# Fitting a nanobody to an anti-sigma factor antagonist

How does a binder cover exposed leucines without stranding the polar and charged groups beside them? That is the problem posed by this largely helical site on an anti-sigma factor antagonist from Umezawaea, whose sequence here may represent just one domain. Every structure and binding outcome below is computed, and none has been measured.

Target: MRTVPGQDFDAERPRLRVHHRVQDGAVVVEAAGDVDMNTAADLEERLATALASDTPVVADLTGVTFLDSSGLSTLVRCHERGLRAGGSLRLVVATRAVSQPLRLTALDGLLDVYPTLEAALAA

Starting nanobody: QVQLQESGGGLVQAGGSLRLSCVASGRTEDLLARVWFRQAPGKERKFVAAIFRGITNYAESVKGRFTISRDNAKNTVHLQMNSLKPEDTAVYYCHSYSFFSDEEYWGKGTQVTVSS

Predicted structure:
Amino acid sequence: MRTVPGQDFDAERPRLRVHHRVQDGAVVVEAAGDVDMNTAADLEERLATALASDTPVVADLTGVTFLDSSGLSTLVRCHERGLRAGGSLRLVVATRAVSQPLRLTALDGLLDVYPTLEAALAA
Amino acid sequence: QVQLQESGGGLVQAGGSLRLSCVASGRTEDLLARVWFRQAPGKERKFVAAIFRGITNYAESVKGRFTISRDNAKNTVHLQMNSLKPEDTAVYYCHSYSFFSDEEYWGKGTQVTVSS
Repeated sequence: MRTVPGQDFDAERPRLRVHHRVQDGAVVVEAAGDVDMNTAADLEERLATALASDTPVVADLTGVTFLDSSGLSTLVRCHERGLRAGGSLRLVVATRAVSQPLRLTALDGLLDVYPTLEAALAA
Repeated sequence: QVQLQESGGGLVQAGGSLRLSCVASGRTEDLLARVWFRQAPGKERKFVAAIFRGITNYAESVKGRFTISRDNAKNTVHLQMNSLKPEDTAVYYCHSYSFFSDEEYWGKGTQVTVSS
């Protein structure tokens, strides 16, 4: 008899992983996976928590593999929250999966987008 | 599956106004945003204005003069262009993108000519 499935949780592994750290005076929120209607609320909660401080927040989206309209709306709401709190939200965008939806909606002209983490931290 | 049709272009003197329209037809429920671009002769196509779920965004060169709006009942987006300048002369294109079909849609453009 083969072993029972020990990987059932892998099929249900979170499609989005979010971590944060402090680097160079900013809170860096790193996201990996899909940002869609099933995961966007988690990203929003994590960004909102980071934006509650008066330090810059960098959302590192280089690990995001898919971004739909729910994800786009979340980024806009977090951007607006940062402005109201007197802080800022900077986005690191390096992959087509994120850059194309932003470009195709023209949100790349509204949001504060950087091609690398180094650029976002130096802003 | 989606067709975009611009209208409202024409010849106008500097300081004048025009109102462009972009009507979408077909399967329009999945369109994300409606974006206006313009292309002057010999130049690259440049962003003008966008509307996404009521959120508007404008190129710096048109802020305060142009207003984008959406009439959902008619599946139409308008670009109200006031205080027009000769440098606004261009073909204006309507653009949208659908996640459902993963396709970009462009209209054929409408000419705006602003004489000094």

Residues are numbered sequentially along each chain, without an antibody numbering scheme. Each round swaps nanobody residues in the template, the best design so far.

## Round 1: N57L

N57L is predicted to impair binding, so the starting design remains the template. Asn57, in CDR2, hydrogen-bonds to the backbone of target Ala106. Leucine is similar in size but cannot make that bond, which may explain why the variant has no reliable pose.

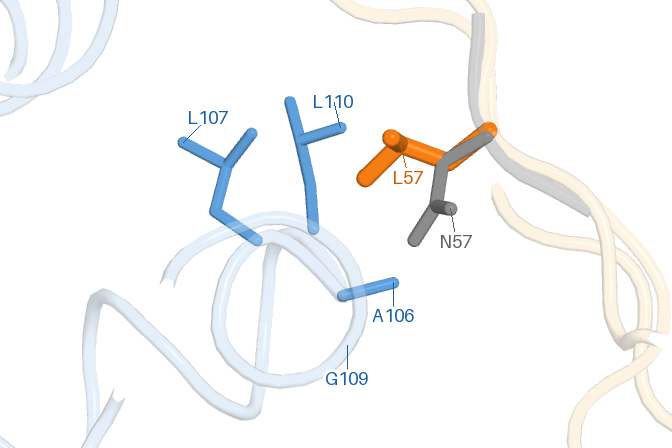
N57L laid onto the earlier pose near target Ala106 and Leu107, with the old side chain gray, the new one orange and target residues blue. The close-ups each come from a single predicted structure, whose polar contacts are dashed; the text counts only contacts that most of the models share.

## Round 2: F99A

With F99A, predicted affinity increases, and the variant becomes the template. The CDR3 phenylalanine lay against target Leu67, Asp68, Ser69 and Pro101, whereas alanine touches Phe66. Binder Tyr97 now reaches target Gln100 and Pro101, and binder Asp102 forms a salt bridge with target Arg96. Removing the ring probably lets the loop settle more closely.

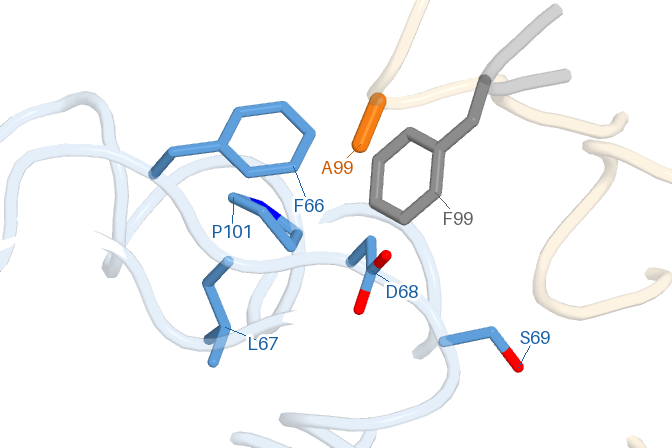
F99A with target Phe66, Leu67, Asp68, Ser69 and Pro101.

## Round 3: L32Y

L32Y is computed to be unfavorable and is dropped. In CDR1, tyrosine keeps leucine's contacts with target Asp68, Ser69, Leu72, Pro101 and Thr105, and adds hydrogen bonding to the backbone of Leu67 and Asp68. These contacts do not explain the loss.

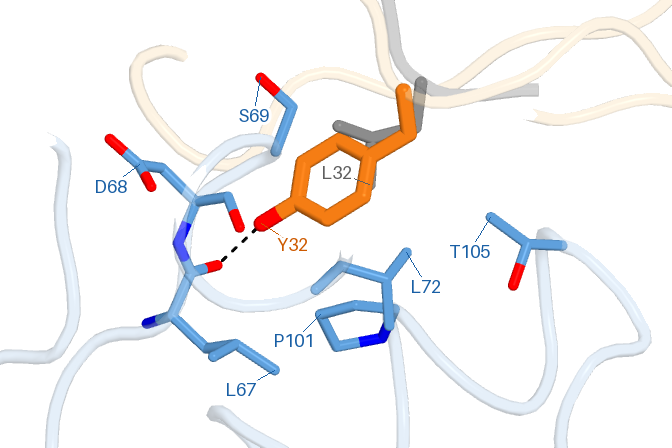
L32Y with target Leu67, Asp68, Ser69, Leu72, Pro101 and Thr105.

## Round 4: Y97M

Y97M makes the nanobody far less likely to bind, by the model, and is discarded. Tyr97 in CDR3 rests against target Gln100, Pro101 and Leu104, but the methionine variant yields no dependable complex. A flexible chain may be a poor substitute for a broad, rigid ring.

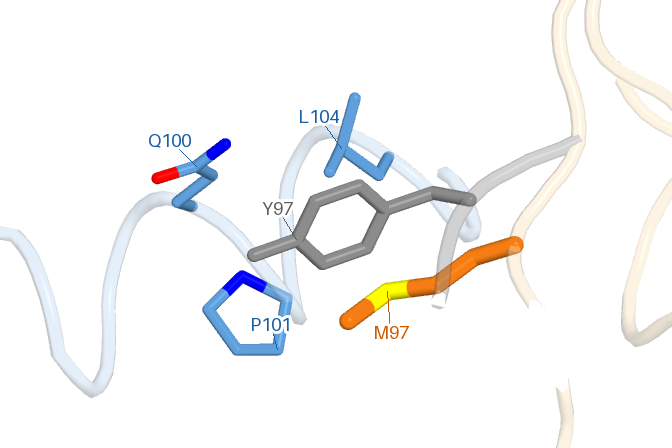
Y97M with target Gln100, Pro101 and Leu104.

## Round 5: E104D

Predicted affinity decreases sharply with E104D, and the template stands. The binder's Glu104, in CDR3, lies against the target's Leu104; with aspartate, the placement is uncertain. Since the charge is preserved, the shorter reach is the likelier problem.

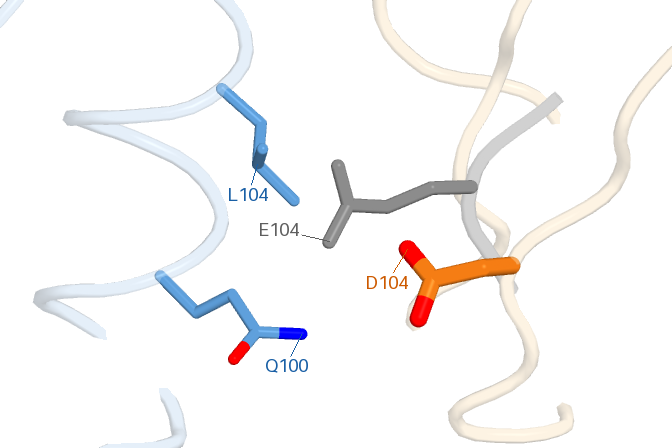
E104D with target Gln100 and Leu104.

## Round 6: Y97V

Y97V is predicted to impair binding severely and is set aside, with no trustworthy pose. Small, branched valine probably cannot span target Gln100, Pro101 and Leu104 as tyrosine does. Together with methionine, it suggests that being nonpolar is not enough here.

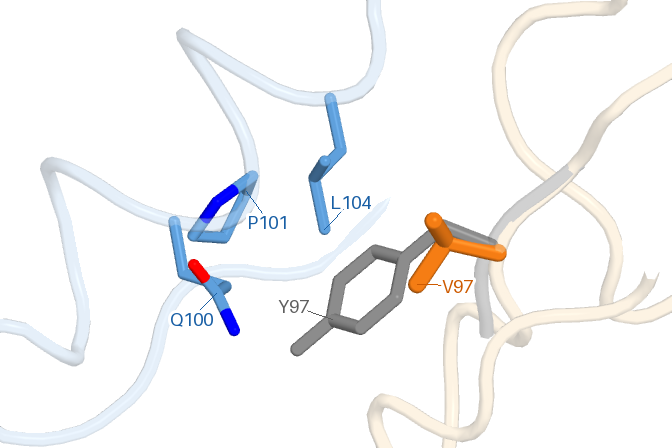
Y97V laid onto the earlier pose beside target Gln100, Pro101 and Leu104.

## Round 7: L32G + N57D + F100N

L32G + N57D + F100N is computed to be highly unfavorable and is not kept. The swaps remove the CDR1 leucine's packing, the CDR2 amide that bonds to target Ala106, and a CDR3 ring lying on target Phe66 and Asp68. No clear pose emerges, and their effects cannot be separated.

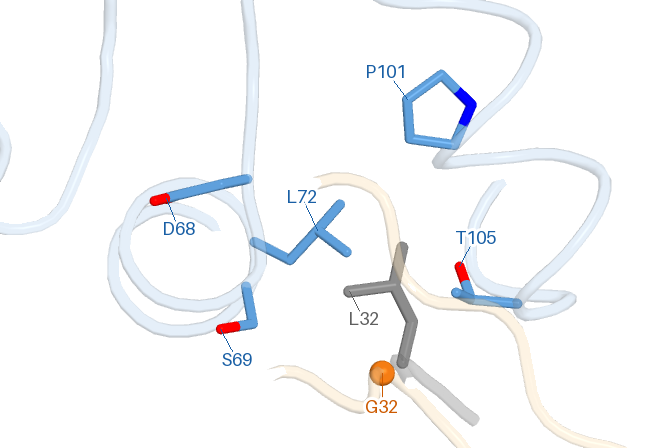
L32G with target Asp68, Ser69, Leu72, Pro101 and Thr105.

## Round 8: A33V

For A33V, predicted affinity decreases steeply, so alanine stays. This CDR1 residue sits against target Thr105. The valine variant cannot be placed with confidence, perhaps because its extra methyl groups crowd a close fit.

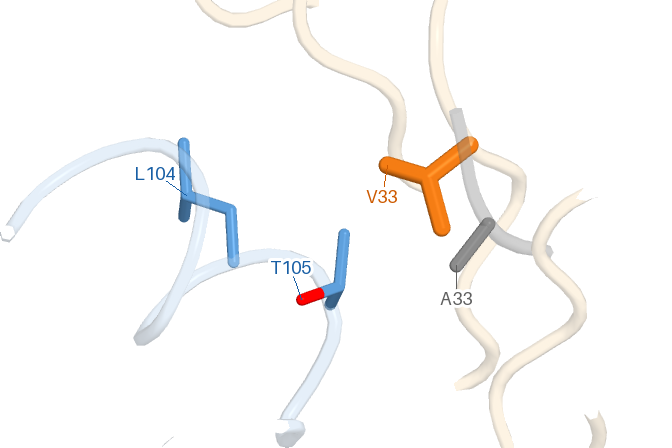
A33V with target Leu104 and Thr105.

## Round 9: A50P + F52Y + I55L

By the model, A50P + F52Y + I55L is much less likely to bind, and it is rejected. In the template's CDR2, Ala50 grazes target Thr105 and Ala106, Phe52 covers Leu72 and Leu107, and Ile55 meets Val76. The variant's pose is unresolved; proline's rigidity, the added hydroxyl or the shifted branch could each contribute.

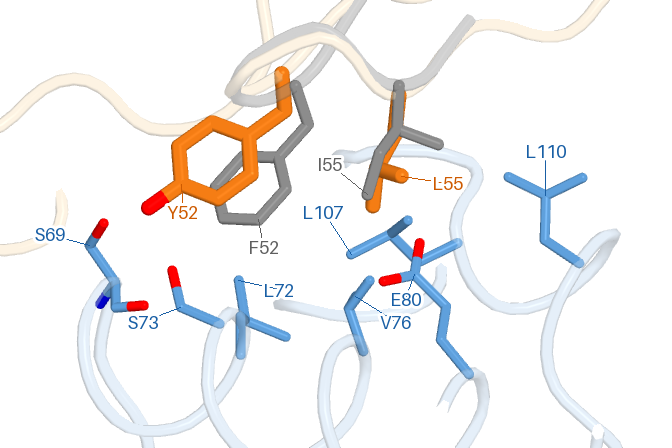
F52Y + I55L laid onto the earlier pose near target Leu72, Val76 and Leu107.

## Round 10: N57D

N57D alone is predicted to impair binding and is not carried forward. Aspartate only brushes target Ala106, and asparagine's hydrogen bond is gone. The two have nearly the same shape, but a carboxylate cannot donate a hydrogen bond to a backbone carbonyl, a plausible reason for the loss.

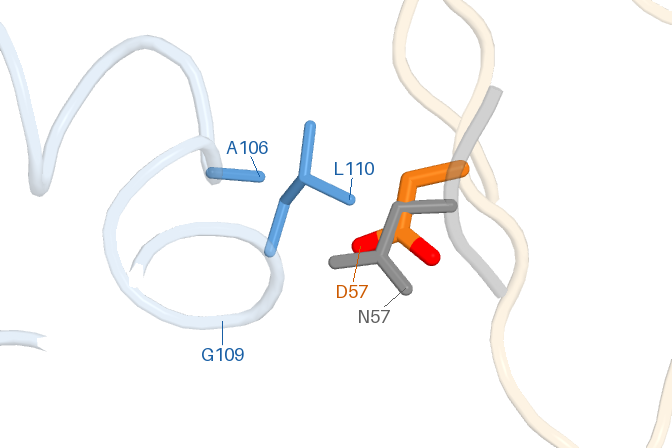
N57D with target Ala106, Gly109 and Leu110.

## Round 11: N57F

N57F is computed to be strongly unfavorable, leaving the template unchanged. Phenylalanine adds bulk, offers no side-chain bond to target Ala106, and gives no credible pose. Leucine, aspartate and phenylalanine all lack asparagine's donor group, which points to that group's importance.

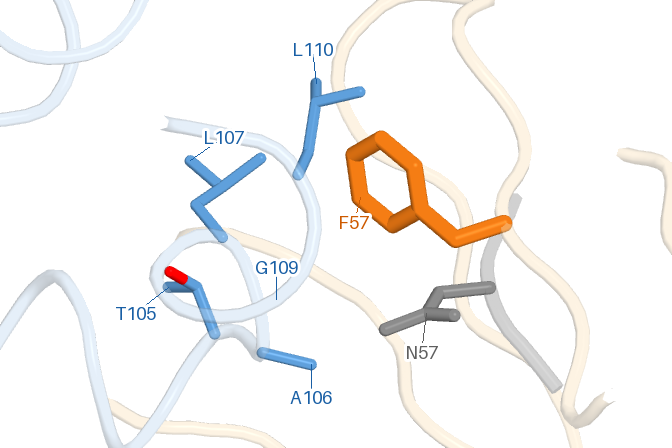
N57F with target Thr105, Ala106 and Leu107.

## Round 12: E104S

Predicted affinity decreases with E104S, so glutamate is retained. Serine scarcely reaches target Leu104, against which glutamate packs. As with aspartate, the side chain seems too short, although serine also removes the charge.

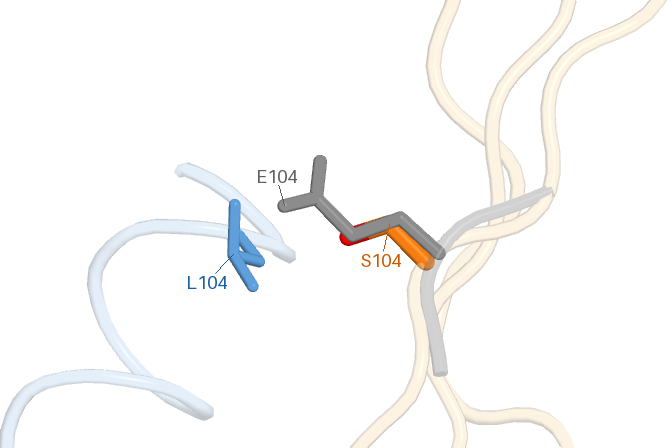
E104S with target Leu104.

## Round 13: A50K

A50K leaves the nanobody far less likely to bind, by the model, and is abandoned. Ala50 makes only glancing contact with target Thr105 and Ala106, yet lysine gives no settled complex. There may be no room for a long, charged chain.

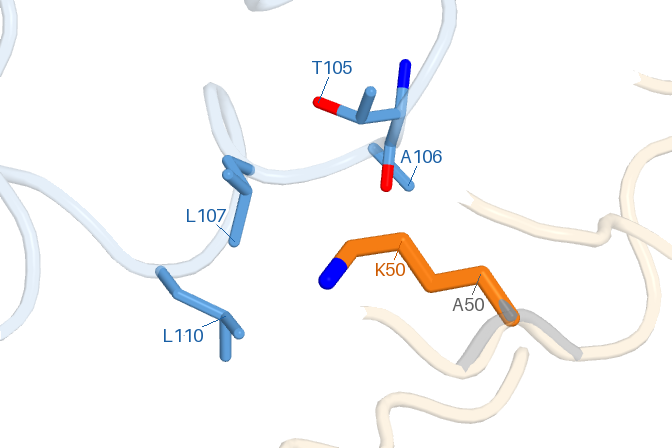
A50K laid onto the earlier pose near target Thr105, Ala106 and Leu107.

## Round 14: F100R

F100R is predicted to improve binding and becomes the template. The CDR3 phenylalanine packed against target Phe66 and Asp68, while arginine touches them only lightly. Its positive charge might suit Asp68, but no salt bridge appears, so the gain remains unexplained.

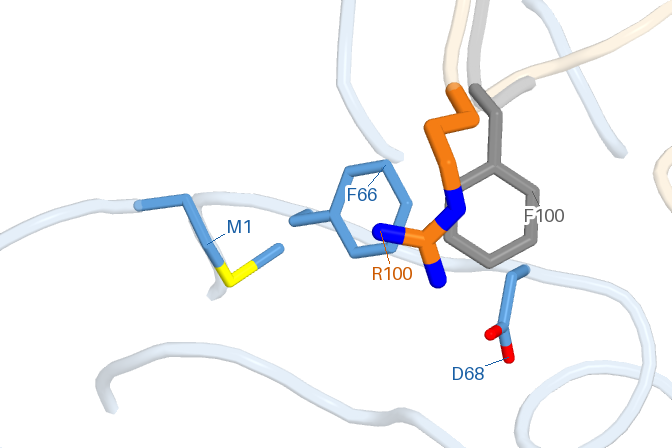
F100R with target Met1, Phe66 and Asp68.

## Round 15: A50L + F52S + R100L

With A50L + F52S + R100L, predicted affinity decreases greatly, and the template holds. Leu50 reaches target Leu107, and Leu100 skims target Phe66. Ser52 hydrogen-bonds to target Ser69 and Ser73 but gives up the ring's cover of Leu72 and Leu107. The pose shifts, and binder Arg53 trades its bonds to those serines for one to Ser70. No single swap can be blamed.

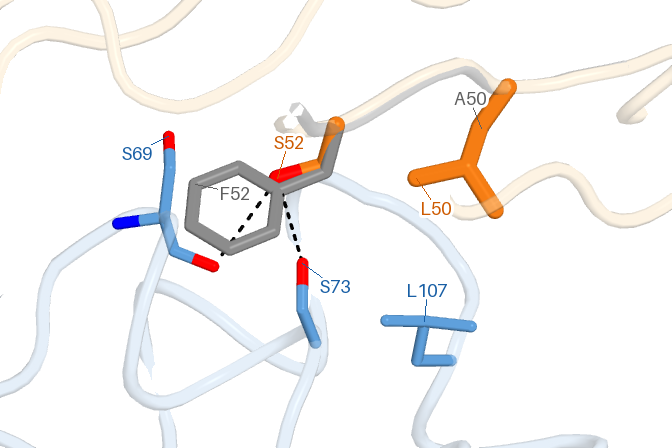
F52S + A50L near target Ser69, Ser73 and Leu107, with the old binder laid onto the new pose.

## Round 16: L32D + R53D + G54D

L32D + R53D + G54D is computed to be highly favorable and becomes the template. In CDR2, Arg53 held a positive charge near target Arg77. Asp53 removes that pairing and still hydrogen-bonds to target Ser73, while Asp54 forms a salt bridge with Arg77 where glycine had no steady contact.

In CDR1, Asp32 bonds to the backbone of target Ser69, though it sheds some of leucine's packing and sits near the like-charged Asp68. Better charge matching at Arg77 is a plausible source of the gain, but no swap is tested alone.

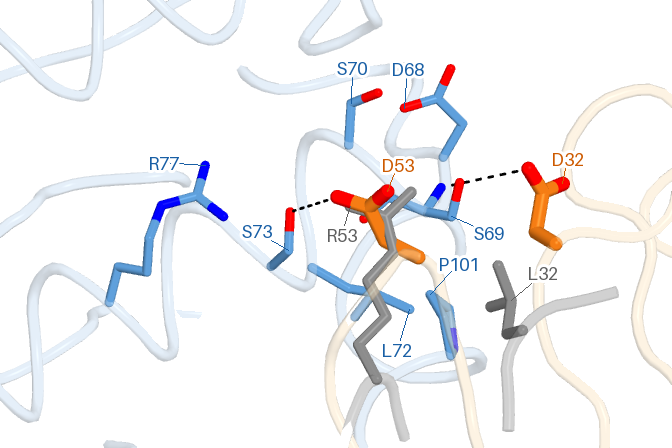
L32D + R53D with target Asp68, Ser69, Ser73 and Arg77.

## Round 17: A50E + F52R + Y97E

A50E + F52R + Y97E is predicted to impair binding drastically and is discarded. Ala50 touches target Thr105, Phe52 covers Leu72, Val76, Thr105 and Leu107, and Tyr97 covers Gln100, Pro101 and Leu104. The variant has no convincing pose, possibly because burying charges against these uncharged surfaces is costly.

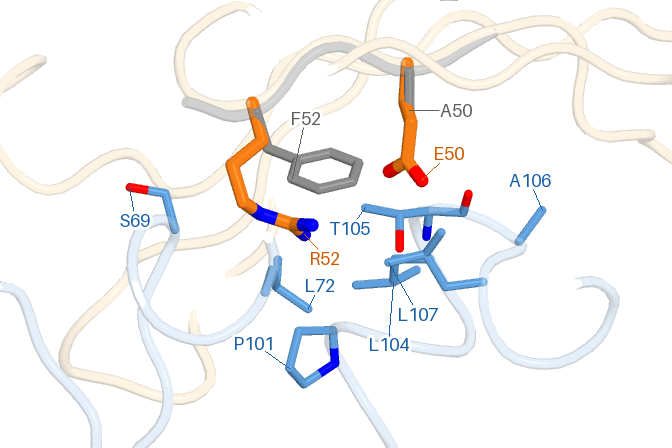
F52R + A50E laid onto the earlier pose near target Leu72, Thr105 and Leu107.

## Round 18: A50L

A50L alone is computed to be very unfavorable and is not adopted. Alanine rests on target Thr105, whereas leucine meets Ala106 and Leu107, and the pose moves. Binder Asp32 leaves target Asp68 and rearranges its bonding to Ser69. As with lysine, the larger side chain probably does not fit the original arrangement.

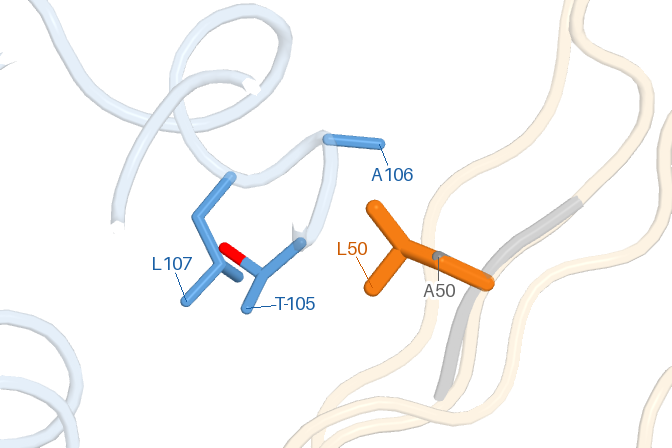
A50L near target Thr105, Ala106 and Leu107, with the old binder laid onto the new pose.

## What this target wants

The best design comes from round 16 and carries L32D + R53D + G54D + F99A + F100R. Its modelled interface is confident, and its predicted binding is far better than the starting design's.

Final nanobody: QVQLQESGGGLVQAGGSLRLSCVASGRTEDLDARVWFRQAPGKERKFVAAIFDDITNYAESVKGRFTISRDNAKNTVHLQMNSLKPEDTAVYYCHSYSARSDEEYWGKGTQVTVSS

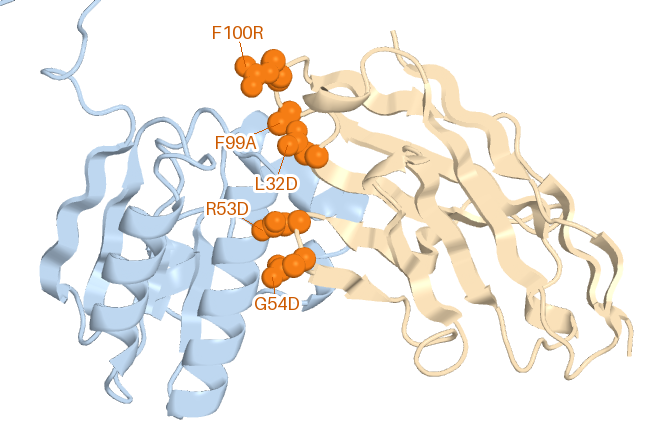
The final complex, with the target pale blue, the binder pale orange and side chains that differ from the start as orange spheres.

The predictions favor rings over the target's nonpolar patches: binder Tyr97 on target Pro101 and Leu104, and binder Phe52, changed only in combinations, on target Leu72, Val76 and Leu107. They favor small residues at binder positions 33, 50 and 99, arginine over phenylalanine at 100, and asparagine at 57 to bond with the target backbone around Ala106.

In the best model, acidic side chains answer the target's arginines: binder Asp54 pairs with Arg77, Asp102 with Arg96, and the long Glu104 with Arg103 while also packing on Leu104. Binder Asp32 and Asp53, favored as a set with Asp54, bond to target Ser69 and Ser73.

The predictions argue against enlarging binder positions 33 and 50, shortening 104, placing tyrosine at 32, or giving up the amide at 57 or the ring at 97. Positive charge beside target Arg77 and charges buried on the nonpolar patches also look unfavorable, though that evidence comes only from combined swaps.